A binder for this face of the chemotaxis protein CheW, from a gammaproteobacterium, had two kinds of chemistry to satisfy. The target's Val35, Ile38, Ile41, Val111 and Val114 offered hydrocarbon surface, while the nearby Gln20, Arg39, Glu40, Arg115 and Asp116 were polar or charged. Burying hydrocarbon is generally favorable, but taking water from a polar group costs energy unless a new partner replaces it. All structures and binding effects described here were computed, and none was measured.

The target sequence was: MSEIEIEQLDIDDLTLTGEQYLLFNVAADTYAIPVTQIREIIEYTEPTQVPMTPDFVSGIINLRGGAVPVINLACKFEQDQQEITKRTCIIIAEVDGSENKRILGCLVDKVQQVRDIPEEAIEPAPKLGSTIDTRFIKNMAKINERFIIILDINNVLSLEELEIVEMMQENSLDV

The starting binder, a nanobody, was: QVQLQESGGGLVQPGGSLRLSCAASGTTSPPPFLGWYRQAPGKERELVASILSSGITGYAESVEGRFTISRDNVKNTLYLQMNSLKPEDTAMYYCRDLRRKSWGQGTQVTVSS

Residues were numbered sequentially along each chain, without an antibody numbering scheme. Each mutant was made from the best design so far and compared with it.

Gly58 to His gave what was predicted to be a worse binder. The glycine, in the binder's CDR2, had only grazed the target's Gln113. With histidine there, the nanobody could not be placed reliably, so the contacts offered no explanation. The mutation was dropped.

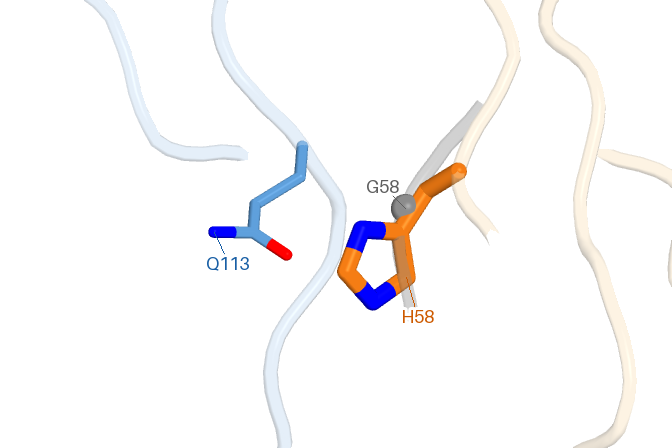
Gly58 to His beside the target's Gln113, with the old side chain gray, the new one orange and target residues blue. Throughout, dashed lines are the polar contacts of just the one model drawn; the text counts only contacts that most of the models share.

According to the prediction, Leu98 to Lys made the binder far worse at holding the target. This CDR3 leucine had rested against the target's Gln20 and Val114, and the mutant had no dependable binding position. A charged amine was presumably a poor substitute for branched hydrocarbon next to a valine. Leucine stayed.

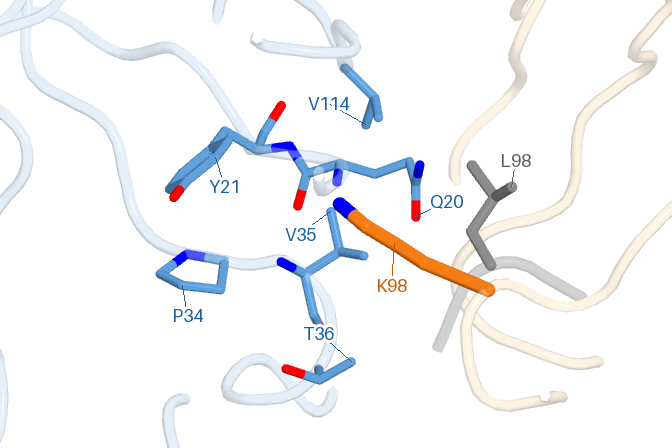
Leu98 to Lys, overlaid on the earlier design's pose, near the target's Gln20, Val35 and Val114.

Binding with Pro32 to Ala was predicted to hold about level. In CDR1, proline had leaned on the target's Arg39, whereas alanine just brushed Arg39 and Glu40. The binder's Arg96 also lost its hydrogen bond to the target's Gln20. Neither the proline ring nor that bond seemed indispensable, but alanine was not adopted.

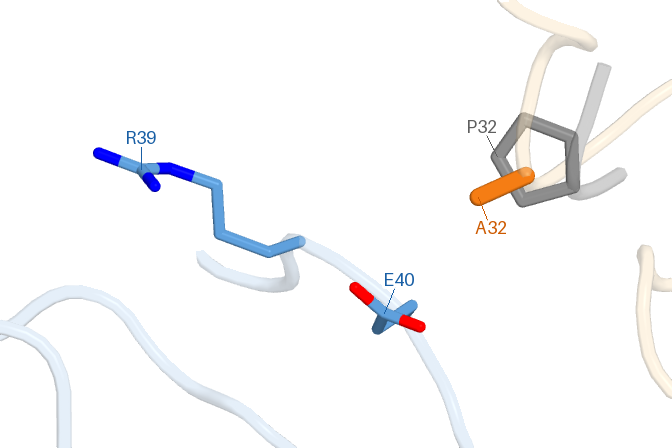
Pro32 to Ala beside the target's Arg39 and Glu40.

Phe33 to Ile yielded a far worse binder in the prediction. The CDR1 phenylalanine had lain against the target's Val35, Ile38, Ile41 and Val114, and without it no trustworthy complex emerged. Isoleucine is also hydrophobic, so the likely problem was that a smaller, branched side chain could not span the same patch. Phenylalanine was retained.

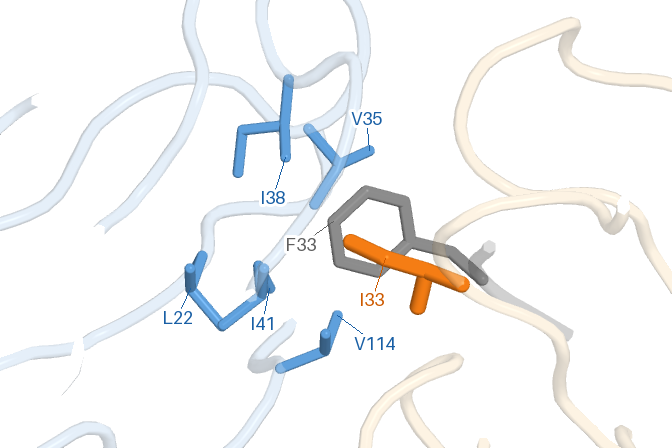
Phe33 to Ile among the target's Leu22, Val35, Ile38, Ile41 and Val114.

The calculation indicated that Arg99 to Thr left the binder much less able to hold the target. This CDR3 arginine had contacted the target's Thr36, hydrogen bonded to the backbone of Ile38 and formed a salt bridge with Glu94, although it sat near the like charge of Arg39. The mutant's placement was uncertain. Threonine, short and neutral, probably could not reach those partners, and it was discarded.

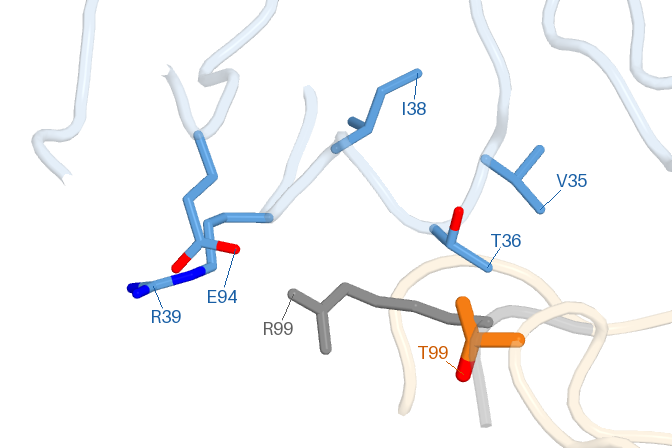
Arg99 to Thr near the target's Thr36, Ile38, Arg39 and Glu94.

Predicted binding with Gly58 to Asp and Arg99 to Tyr together worsened greatly. No reliable arrangement replaced the glycine's light touch on the target's Gln113 or the arginine's polar contacts. Losing the flexible cation at 99 was a plausible cause, but the added carboxylate at 58 could also have contributed. Neither was kept.

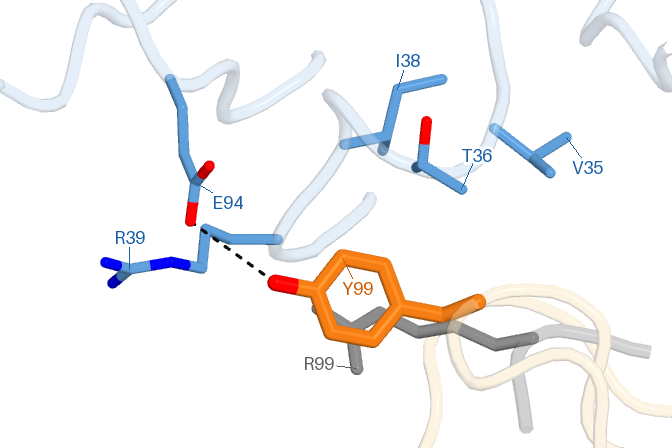
Arg99 to Tyr near the target's Thr36, Ile38, Arg39 and Glu94.

Pro32 to Leu with Arg100 to Thr produced a binder predicted to be better. Where proline had met the target's Arg39, leucine settled against Glu40, whose side chain carries hydrocarbon below its charged tip. Position 100, in CDR3, had no lasting target contact before or after, and the binder's framework Trp103 left the target's Leu16. The leucine packing may have helped, but the two mutations were not tested separately. This became the best design so far.

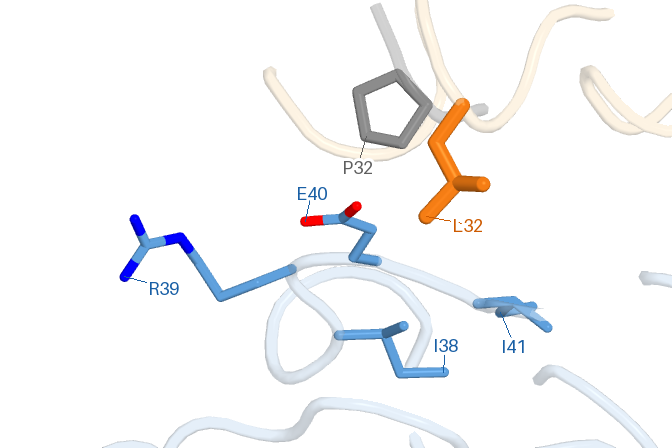
Pro32 to Leu beside the target's Ile38, Arg39, Glu40 and Ile41.

By the prediction, Ser29 to Tyr with Gly58 to Asn made the binder far poorer at holding the target. The CDR1 serine had made no persistent contact, and the glycine had merely skimmed the target's Gln113. The mutant could not be positioned with confidence, leaving both the mechanism and the responsible mutation unknown. Both were dropped.

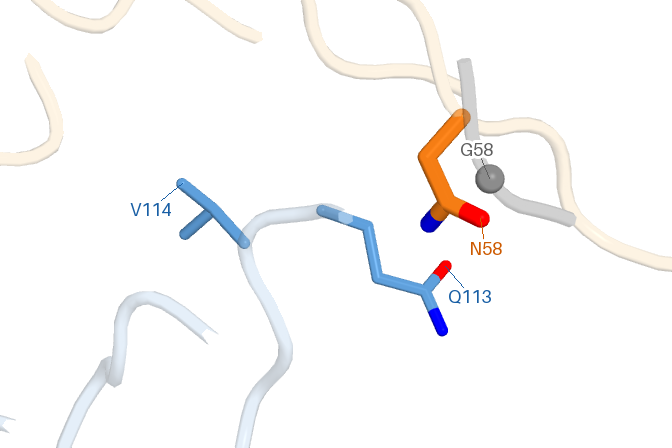
Gly58 to Asn beside the target's Gln113 and Val114.

Binding with Ser53 to Thr and Arg99 to Lys was expected to improve. Position 53, in CDR2, stayed out of steady contact. In the best design so far, Arg99 had lacked its earlier partners and was left close to the target's positive Arg39. Lysine instead donated a hydrogen bond to the backbone of the target's Ile38. Its compact amine may have suited this spot better than arginine's broad tip, though Thr53 could have shared the credit. Both were carried forward.

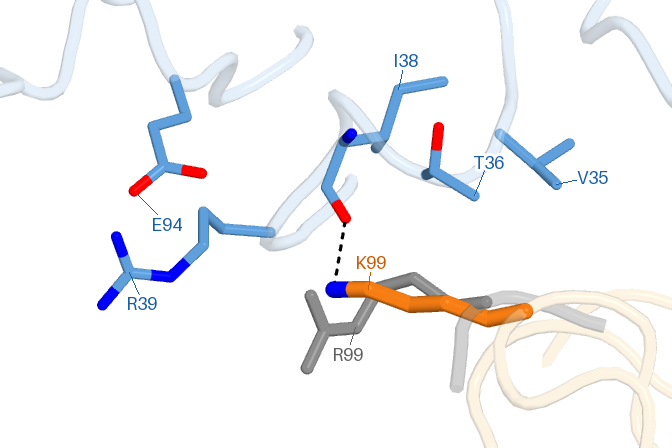
Arg99 to Lys near the target's Thr36, Ile38, Arg39 and Glu94.

Tyr59 to Arg with Lys101 to Asn made for a worse predicted binder. Either residue at 59, in CDR2, only grazed the target's Gln113. In CDR3, Lys101 had lightly touched the target's Glu19, Gln20 and Thr36, and asparagine made no steady contact. Losing a positive charge near Glu19 may have mattered, but the pair could not be disentangled. The binder's Ser50 gained packing on the target's Val114, and Lys99 gained a hydrogen bond to the target's Thr36 backbone, yet these additions did not compensate. The pair was rejected.

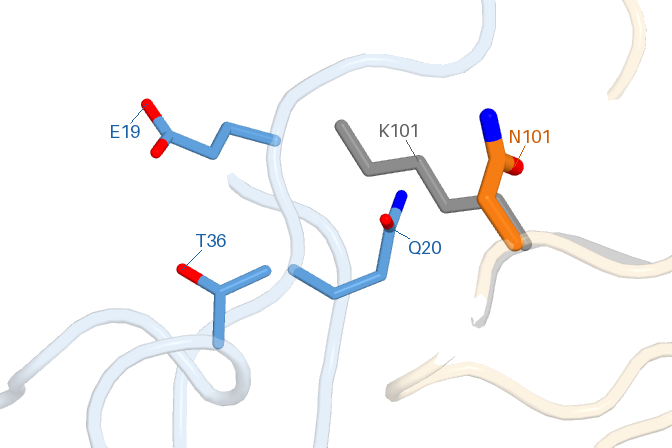
Lys101 to Asn near the target's Glu19, Gln20 and Thr36.

According to the model, Leu52 to Ile made the binder better at holding the target. The CDR2 leucine had packed against the target's Ile41. Isoleucine kept that contact and added Val114, which the binder's Ser50 now also pressed against. Since the two side chains are isomers, the gain probably came from shape, with a branch nearer the backbone fitting this hydrophobic surface more closely. This became the best design so far.

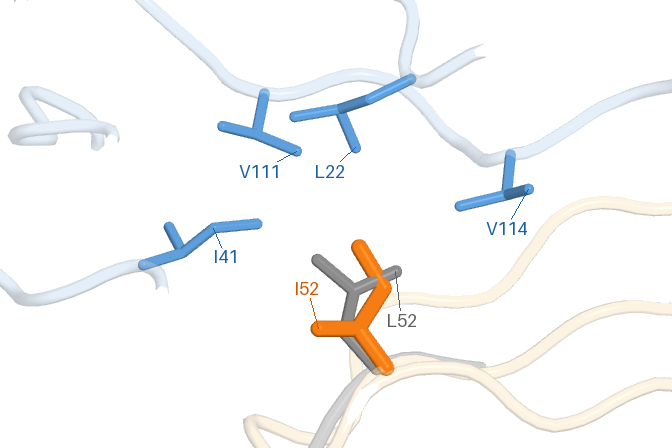
Leu52 to Ile among the target's Leu22, Ile41, Val111 and Val114.

Computed binding with Ser102 to Asp held roughly steady. Neither side chain at this CDR3 position made a lasting target contact, so the new charge presumably stayed in water. Serine remained.

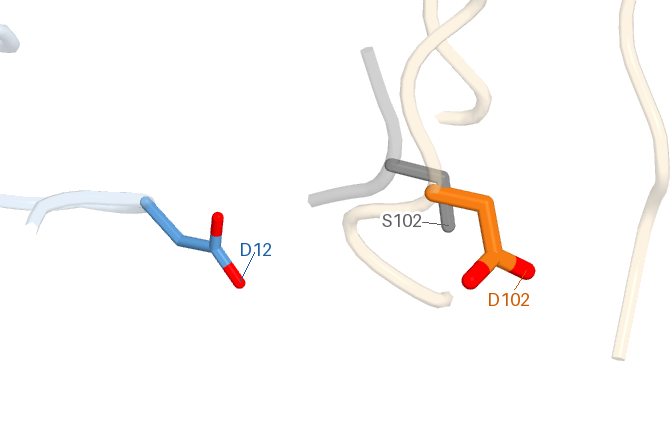
Ser102 to Asp, shown with the target's Asp12.

Gly58 to Tyr was predicted to be a roughly neutral change. Tyrosine turned a faint contact into packing against the target's Gln113 and Arg115. However, the target's Asp116 lost a hydrogen bond from the binder's Tyr37 and packing from its Leu47, so gains and losses may have cancelled. That so large a ring was tolerated argued against simple crowding as the trouble with histidine. Glycine was kept.

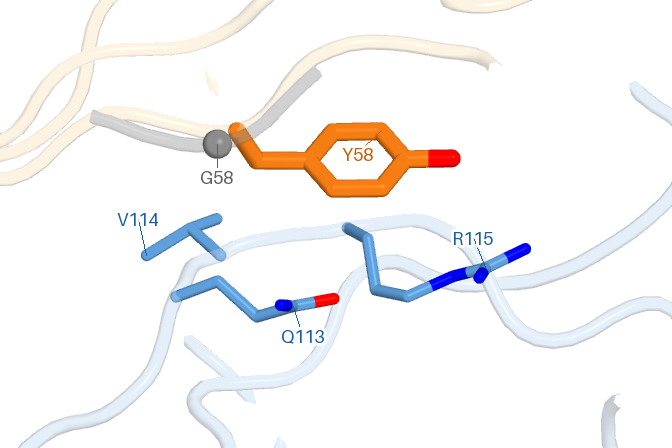
Gly58 to Tyr beside the target's Gln113, Val114 and Arg115.

In the prediction, Leu32 to Phe made the binder far worse at holding the target. Leucine had rested on the target's Glu40, and the mutant found no convincing placement. Since proline, alanine and leucine had all been accommodated, the rigid aromatic ring may have been too bulky for this charged edge. Leucine stayed.

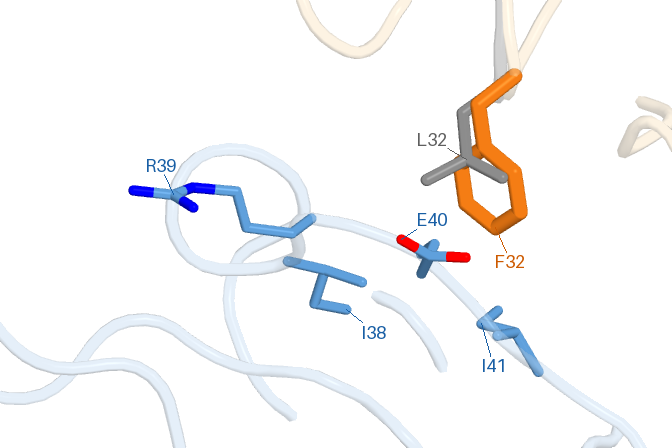
Leu32 to Phe, overlaid on the earlier design's pose, beside the target's Arg39, Glu40 and Ile41.

Binding with Ile52 to Leu and Tyr59 to Phe was predicted to worsen sharply. Isoleucine's packing on the target's Ile41 and Val114 gave way to glancing contacts with Leu22, Ile41, Val111 and Val114, and the binder's Ser50 lost its packing on Val114. Position 59 still only skimmed the target's Gln113. The loosening agreed with the earlier comparison at 52, although removing the tyrosine hydroxyl might have added to the loss. Neither mutation was kept.

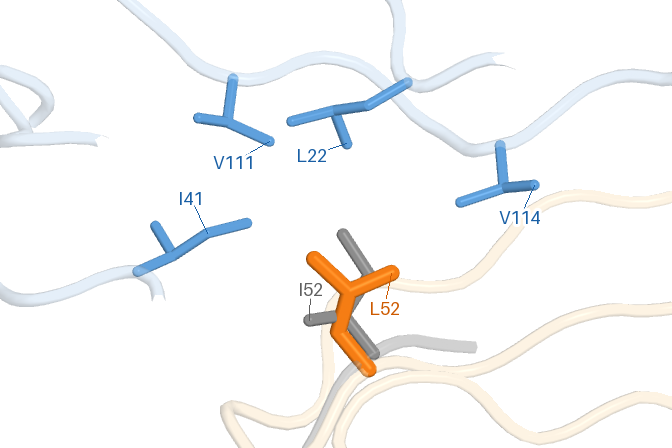
Ile52 to Leu among the target's Leu22, Ile41, Val111 and Val114.

Phe33 to Leu gave a far worse predicted binder. Phenylalanine's contacts with the target's Val35, Ile38, Ile41 and Val114 again gave way to an unreliable complex. Leucine, like isoleucine, apparently lacked the breadth of the flat ring, and it was discarded.

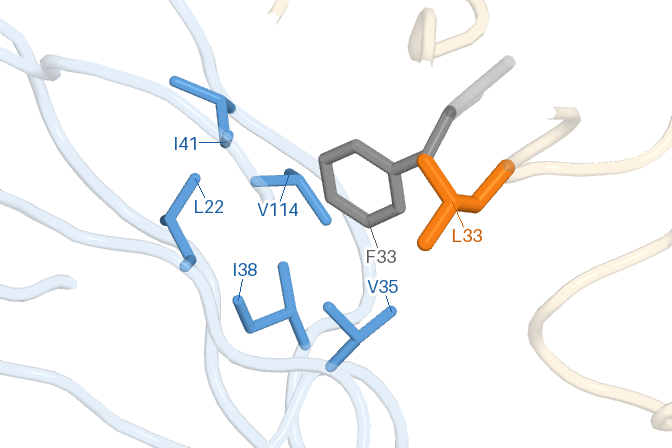
Phe33 to Leu among the target's Leu22, Val35, Ile38, Ile41 and Val114.

The best design overall carried Pro32 to Leu, Leu52 to Ile, Ser53 to Thr, Arg99 to Lys and Arg100 to Thr. It was predicted to bind far better than the start, with a confidently modelled interface.

Its sequence was: QVQLQESGGGLVQPGGSLRLSCAASGTTSPPLFLGWYRQAPGKERELVASIITSGITGYAESVEGRFTISRDNVKNTLYLQMNSLKPEDTAMYYCRDLKTKSWGQGTQVTVSS

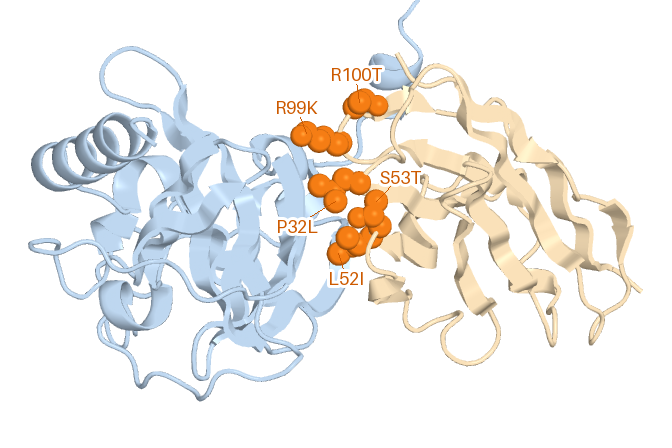
The whole final complex, with the target pale blue, the binder pale orange and side chains that differ from the start as orange spheres.

Taken together, the predictions favored closely fitted hydrocarbon over the target's Val35, Ile38, Ile41 and Val114, supplied by the binder's aromatic Phe33, branched Ile52 and Leu98. At the polar edge they favored designs with leucine at 32 against the target's Glu40, and a long, positive hydrogen bond donor at 99, best represented by lysine reaching the target's Ile38 backbone. Other modelled contacts were never tested by mutation: the binder's Tyr37, Leu47 and Arg96 served the target's Gln20, Arg115 and Asp116, while Ser50 met the target's Val114, Ile56 met Val111, Glu61 met Asn144, and Trp103 met the helix around Asp12. The predictions disfavored smaller aliphatic residues at binder position 33, lysine at 98, phenylalanine at 32 and the neutral replacements tried at 99. Nothing tried at 58 surpassed glycine, and extra contacts alone did not guarantee better predicted binding.